The target is an AraC family transcriptional regulator from Dyadobacter, possibly a single domain of it.

Target sequence: MEPTATTIHAGRIDCLAAKGPLAAGQLPGCWVILHLEDSGQLLFTSGQSLLAGSWPLAGRQGFYCAFMPLFMPEKLARRIERLSIFTAKPKWVVELSEGQAAAVSRIFELLVEELTSEYAHKLDLMRNYVVQMIHFGLKNAGGGS

Starting minibinder: MSKEFKKARKRAIHVLETTNDEKIIDRAADRFIKAYRKDPKAQKNLRARSVLKFIKLIRAERQ

The two are predicted to dock like this:
Amino acid sequence: MEPTATTIHAGRIDCLAAKGPLAAGQLPGCWVILHLEDSGQLLFTSGQSLLAGSWPLAGRQGFYCAFMPLFMPEKLARRIERLSIFTAKPKWVVELSEGQAAAVSRIFELLVEELTSEYAHKLDLMRNYVVQMIHFGLKNAGGGS
Amino acid sequence: MSKEFKKARKRAIHVLETTNDEKIIDRAADRFIKAYRKDPKAQKNLRARSVLKFIKLIRAERQ
């Protein structure tokens, strides 16, 4: 019997907004990463903000990842919480270079493929992909420092 | 947070990640909730609140 308790979801943005597997009930408990390919942006928000309409996604092209904090190990979840990247005001949006945007798109593609993988350590691999995207958000936020 | 709570949380997360057996999930969830209610620091812990929310969602979907 395959374990299927799902604490992380990823896919194209239109799957989230229209008929995604992430029902409205799960999204409020999630941290969300969005890669807006049409504008070269990477953004970090909460599922609650997304449901409240703070990020209008109609017609946007790109990827999403939504995951519950329990997906991450304790130390990492606490570090992410202290950084406030998913709850920041103003919202955490970074502009990516063309090369960076391509790299982020490939990371999302690998993450989406891993969701249906039978790899024994797929949760750890998916954590690594999410951490890489968080670092893109952190490294590119310091534009004025 | 107490050692009792940390053990119950670890078990609950493991079970949620590795099985769909409702009886196994519910036993681990009940032990987690019991320990959670007794530990004020656990109630402020982000991962603990996330585990509780996920348990509630799973149980709600069975209805």

All structures and binding outcomes described here were computed, and none was measured in an experiment.

The first step, Arg47Phe in the binder's fourth helix, was predicted to boost binding. The arginine had formed a salt bridge with target Glu74 and a hydrogen bond to the backbone of target Met72. Phenylalanine gave up both and lay against the target's Pro69, Leu70, Glu74 and Ala77, a largely nonpolar patch that probably suits a ring. Binder Glu61 also gained contacts with target Thr4 and Ala5, while binder Glu17 and Asn20 lost some of theirs. This design became the baseline.

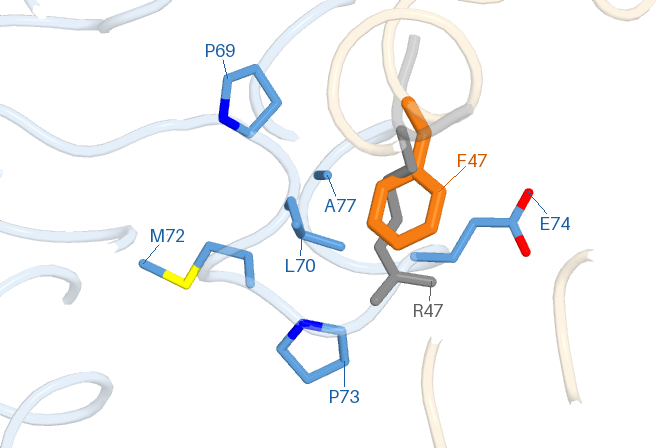
Arg47Phe beside target Pro69, Leu70, Glu74 and Ala77, with the old side chain in gray, the new one in orange and target residues in blue. Each close-up shows one of several predicted models, with close polar atoms joined by dashes; the text follows the consensus of the predictions, so the two can differ.

With Glu17Asn, in the first helix, computed binding went down. The glutamate had only grazed target Arg127, and the shorter, neutral asparagine made no lasting contact. A weak charge attraction may have been lost. Glu17 stayed.

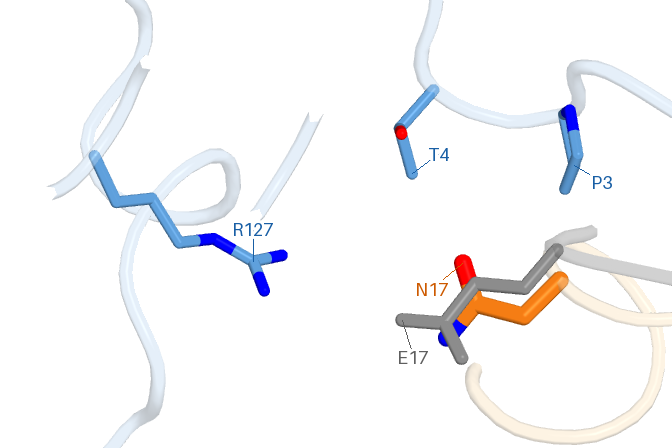
Glu17Asn with target Pro3, Thr4 and Arg127.

Leu57Tyr decreased predicted affinity. Both side chains rested on target Gln26, but one helical turn away, binder Glu61 lost its hold on target Thr4 and Ala5. The bulkier ring may have disturbed that end of the helix, and the swap was dropped.

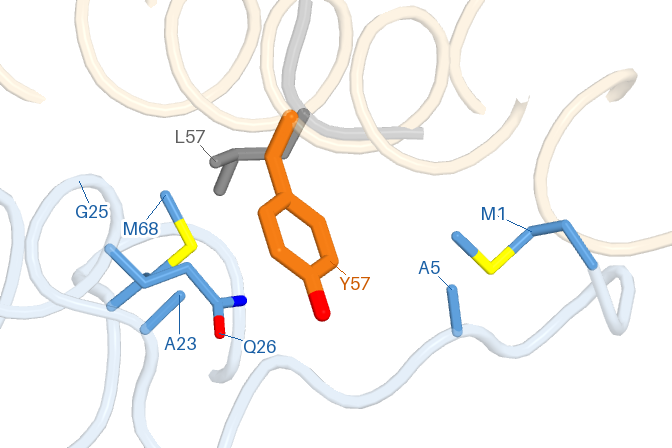
Leu57Tyr near target Gly25, Gln26 and Met68.

Glu61Ile was predicted to diminish binding. The glutamate had lain along target Pro3, Thr4 and Ala5, hydrogen bonding to the backbone of the last two and to the Thr4 side chain. Isoleucine cannot form such bonds and found no stable contact, so the baseline kept Glu61.

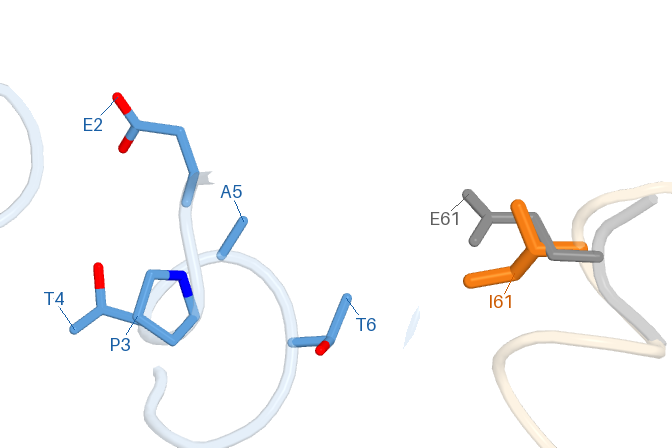
Glu61Ile beside target Pro3, Thr4 and Ala5.

Computed binding fell sharply with Lys53Ile+Phe54Thr+Leu57Met. In the baseline, Lys53 had touched target Gly29 and Met68, Phe54 had covered target Ala5, Thr6, Thr7, Met68 and Leu70, and Leu57 had met target Gln26. The variant could not be placed reliably on the target, so no single swap could be blamed, and none was kept.

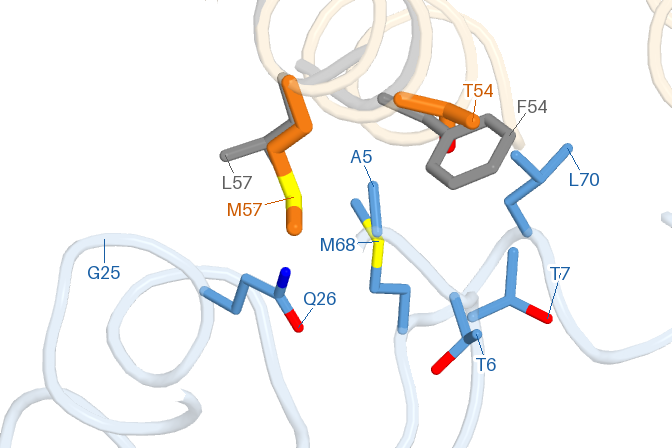
Phe54Thr and Leu57Met overlaid on the earlier design's pose, near target Thr6, Gln26, Met68 and Leu70.

For Leu46Val+Phe47Tyr+Phe54Val, predicted affinity decreased. Val46 kept the leucine's partners, target Trp31, Pro69 and Glu81. However, Tyr47 no longer touched target Pro69 or Ala77, Val54 fell short of target Ala5 and Thr7, and binder Glu61 lost contacts. These losses together plausibly outweighed a few gains, such as binder Val51 meeting target Leu70. The baseline stood.

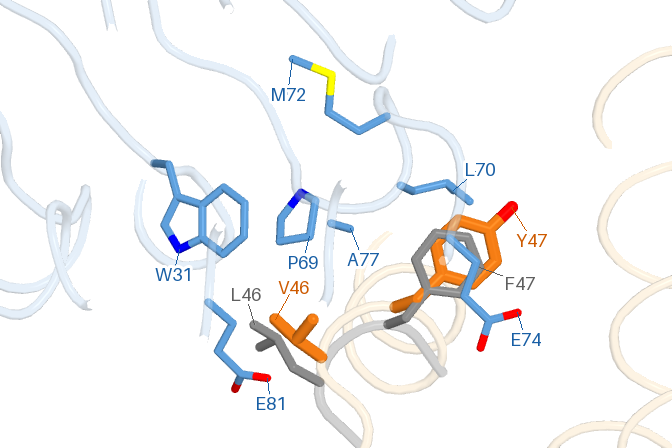
Phe47Tyr and Leu46Val among target Trp31, Pro69, Leu70, Glu74 and Glu81.

Lys53Gln left computed binding about the same. Glutamine stayed against target Met68 and lost the contact with target Gly29, suggesting that neither that contact nor the positive charge mattered much. Lys53 was retained.

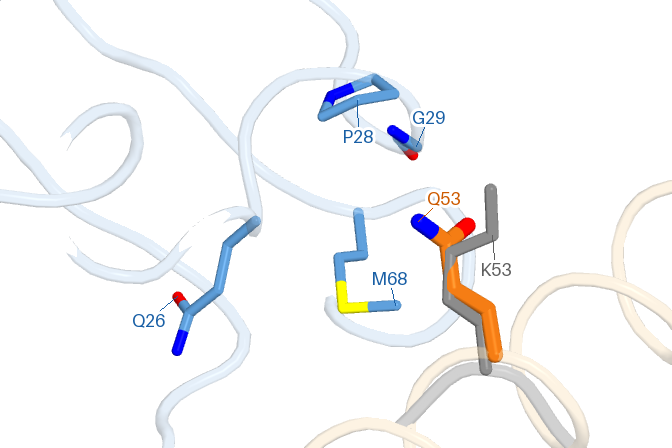
Lys53Gln near target Gly29 and Met68.

Leu46Tyr was predicted to diminish binding greatly. Leucine had nestled against target Trp31, Pro69 and Glu81, whereas tyrosine reached only Glu81. Binder Phe54 and Glu61 also lost contacts with the target's N-terminal loop. The long, hydroxyl-tipped ring apparently fitted this mostly nonpolar site poorly, and it was not adopted.

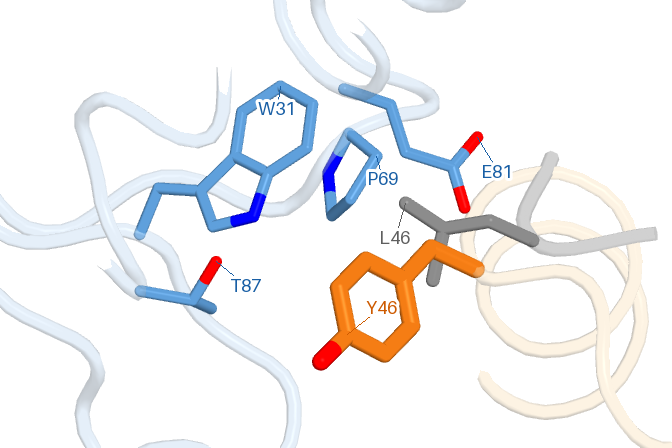
Leu46Tyr with target Trp31, Pro69 and Glu81.

Phe47Leu+Ser50Leu+Glu61Leu caused a large decrease in predicted affinity. The swaps removed the ring at 47, the hydrogen bond from binder Ser50 to the backbone of target Leu70, and the polar group that had held target Thr4 and Ala5. No dependable binding arrangement emerged to show which loss mattered most, and all three swaps were discarded.

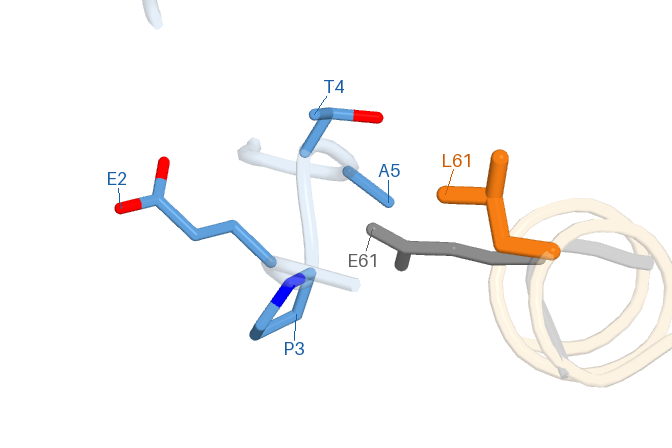
Glu61Leu overlaid on the earlier design's pose, beside target Pro3, Thr4 and Ala5.

With Glu17Asn+Leu46Phe+Phe54Ala, computed binding went up. The binder shifted on the target, and Asn17 now hydrogen bonded to target Thr7 and the backbone of target Leu70. Phe46 kept all three of the leucine's partners, while Ala54 touched only target Met68. Binder Leu16 and Val51 moved onto target Leu70, and binder Lys53 bonded to the backbone of target Pro28. In exchange, binder Ser50 lost target Leu70 and binder Phe47 lost target Pro69.

Glu17Asn alone had lowered predicted affinity, so its effect seemed to depend on its companions. Removing the ring at 54 may have opened room around target Thr7 and Leu70, though no variant tested this separately. All three swaps entered the baseline.

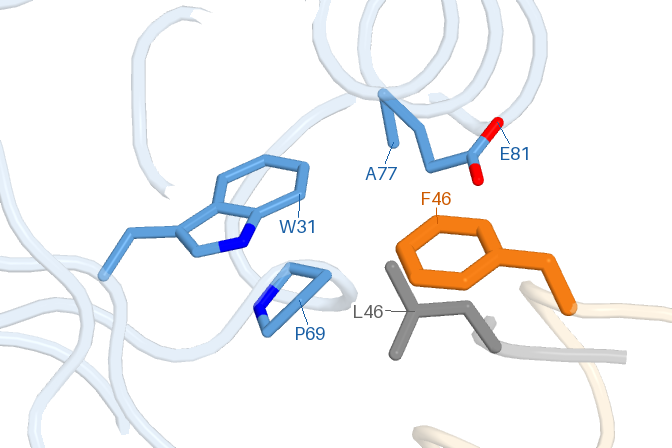
Leu46Phe among target Trp31, Pro69, Ala77 and Glu81.

Arg9Gln+Lys34Ala+Ser50Lys made little difference to predicted affinity. The salt bridge from binder Arg9 to target Glu74 dwindled to a glancing contact, position 34 remained off the interface, and Lys50 rested on target Pro69 as serine had. Binder Phe46 traded target Pro69 for target Arg78, and binder Leu57 lost target Pro28. The baseline was unchanged.

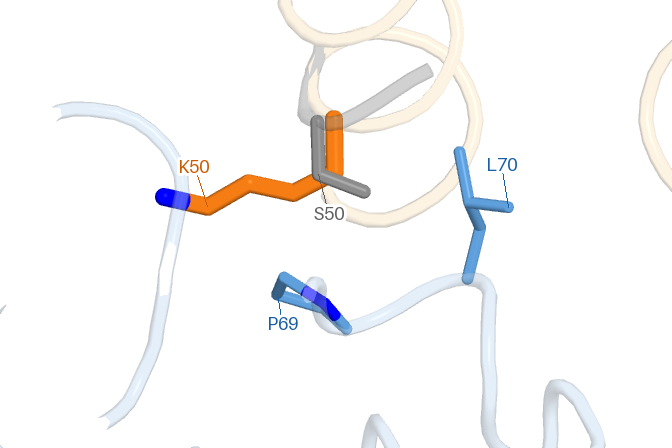
Ser50Lys beside target Pro69 and Leu70.

Computed binding went down with Phe46Asn. Asparagine gained a hydrogen bond to target Glu81 but let go of target Trp31 and Pro69. Nonpolar contact with those two rings seemed to be worth more than the new bond, and Phe46 stayed.

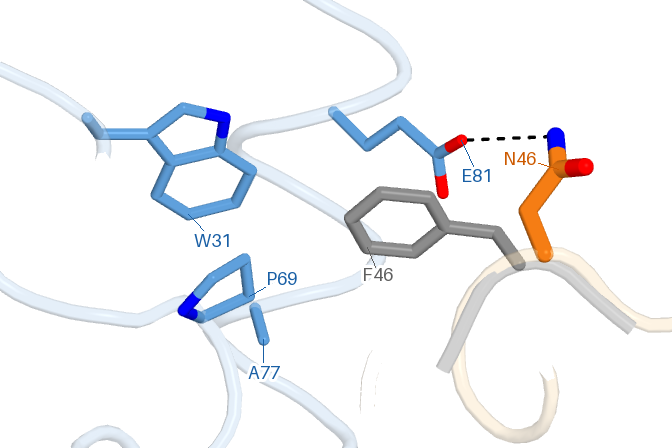
Phe46Asn with target Trp31, Pro69 and Glu81.

Glu22Pro+Lys41Asp+Lys53Gln was predicted to leave binding essentially unchanged. Binder positions 22 and 41 had no persistent target contact before or after. Gln53 preserved the hydrogen bond to the backbone of target Pro28 and the contact with target Gly29, again suggesting that the charge was dispensable. The swaps were not carried forward.

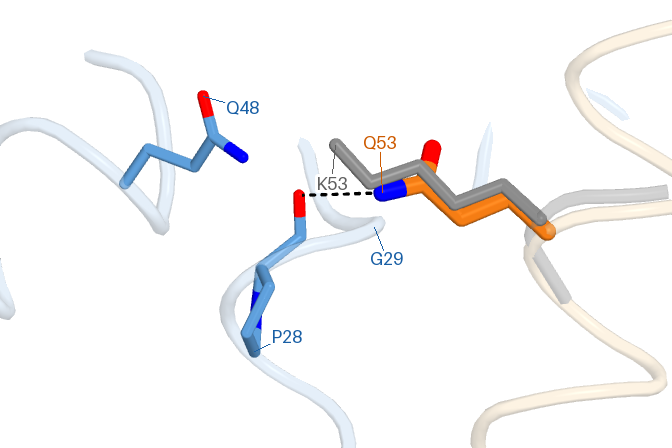
Lys53Gln near target Pro28, Gly29 and Gln48.

Predicted affinity decreased steeply for Phe47Asp+Val51Leu+Leu57Glu. Asp47 formed a salt bridge with target Arg78, but it put a negative charge next to target Glu74 and gave up the ring's packing. Leu51 only brushed target Leu70, Glu57 lost target Gln26 and Pro28, and binder Phe46 came away from target Trp31 and Pro69. Charge repulsion and lost nonpolar contact probably both contributed. The set was rejected.

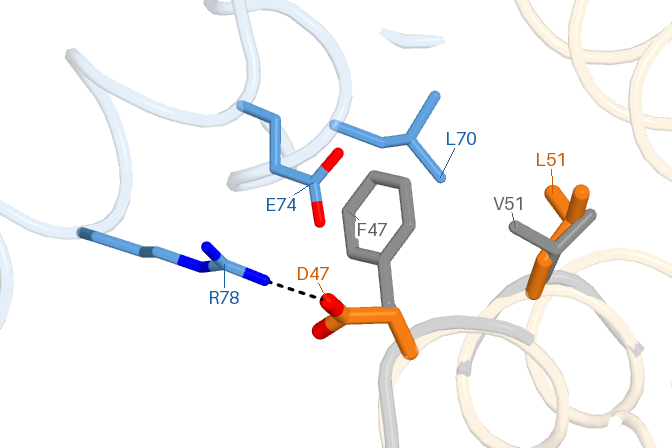
Phe47Asp and Val51Leu near target Leu70, Glu74 and Arg78, with the old binder overlaid on the new pose.

Arg9Gln+Ile13Val+Ala29Gly was predicted to boost binding. Gln9 replaced the salt bridge to target Glu74 with a hydrogen bond, Val13 skimmed target Leu70 as isoleucine had, and position 29 stayed clear of the target. These small changes did not explain the gain, and Arg9Gln had earlier been part of a neutral set. The three swaps joined the baseline.

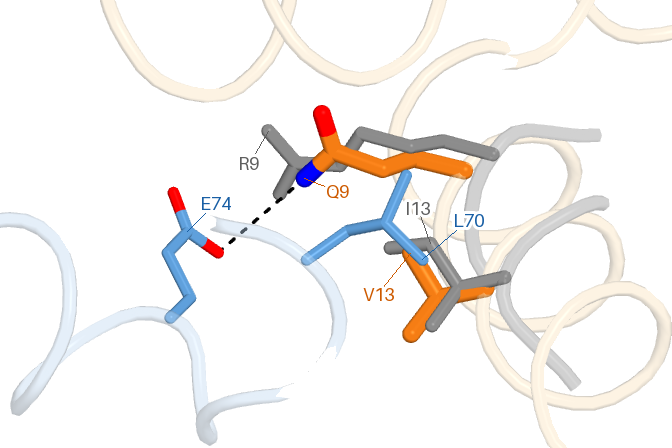
Arg9Gln and Ile13Val with target Leu70 and Glu74.

Gln9Asn+Asn17Tyr+Lys53Asn sent computed binding far down. All three original residues had hydrogen bonded to the target: Gln9 to its Glu74, Asn17 to its Thr7 and Leu70, and Lys53 to its Pro28. The asparagines may have been too short and the tyrosine too large, but the variant's placement was too uncertain to tell. It was set aside.

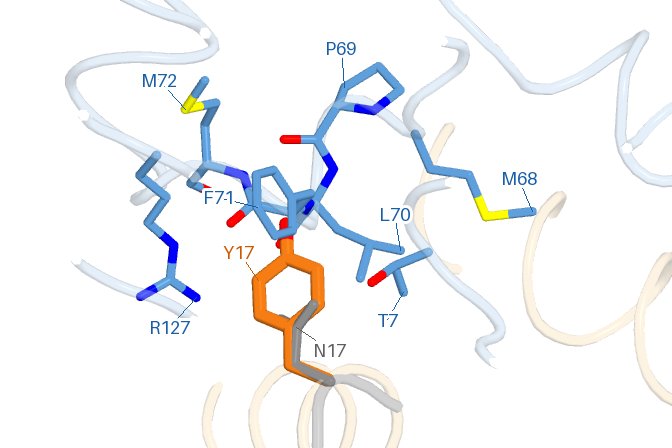
Asn17Tyr overlaid on the earlier design's pose, near target Thr7, Met68 and Leu70.

The best design overall carried Arg9Gln+Ile13Val+Glu17Asn+Ala29Gly+Leu46Phe+Arg47Phe+Phe54Ala. Its predicted affinity was far above that of the starting minibinder, and its interface was modelled with confidence.

Final sequence: MSKEFKKAQKRAVHVLNTTNDEKIIDRAGDRFIKAYRKDPKAQKNFFARSVLKAIKLIRAERQ

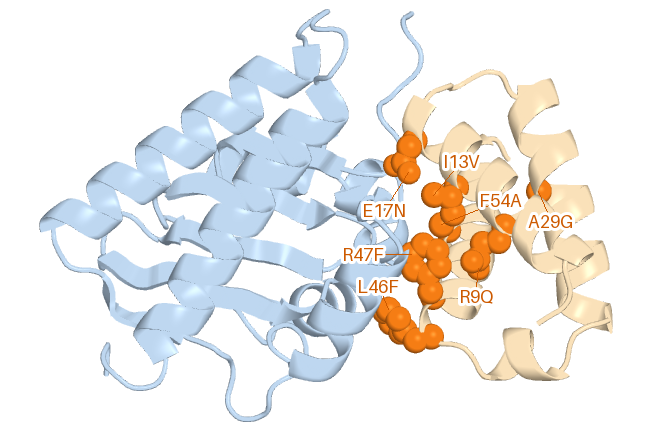
The final complex, with the target in pale blue, the binder in pale orange and side chains that differ from the start as orange spheres.

Overall, the predictions favored a nonpolar face on the binder's fourth helix. They preferred leucine or phenylalanine at 46, against target Trp31 and Pro69, and phenylalanine at 47, against target Leu70, Glu74 and Ala77. Binder Leu16 and Val51 added cover for target Leu70, Ala54 and Ile58 met target Met68, and Leu57 lay on target Gln26 and Pro28.

Around this core, the favored design used hydrogen bonds: binder Gln9 to target Glu74, Asn17 to target Thr7 and Leu70, lysine or glutamine at 53 to target Pro28, and Glu61 to target Gln26 in the final pose. Asn17 and Ala54 were favored only as a set with Phe46. The predictions argued against tyrosine or asparagine at 46, tyrosine at 57 and isoleucine at 61, and, less certainly, against acidic residues at 47 and 57.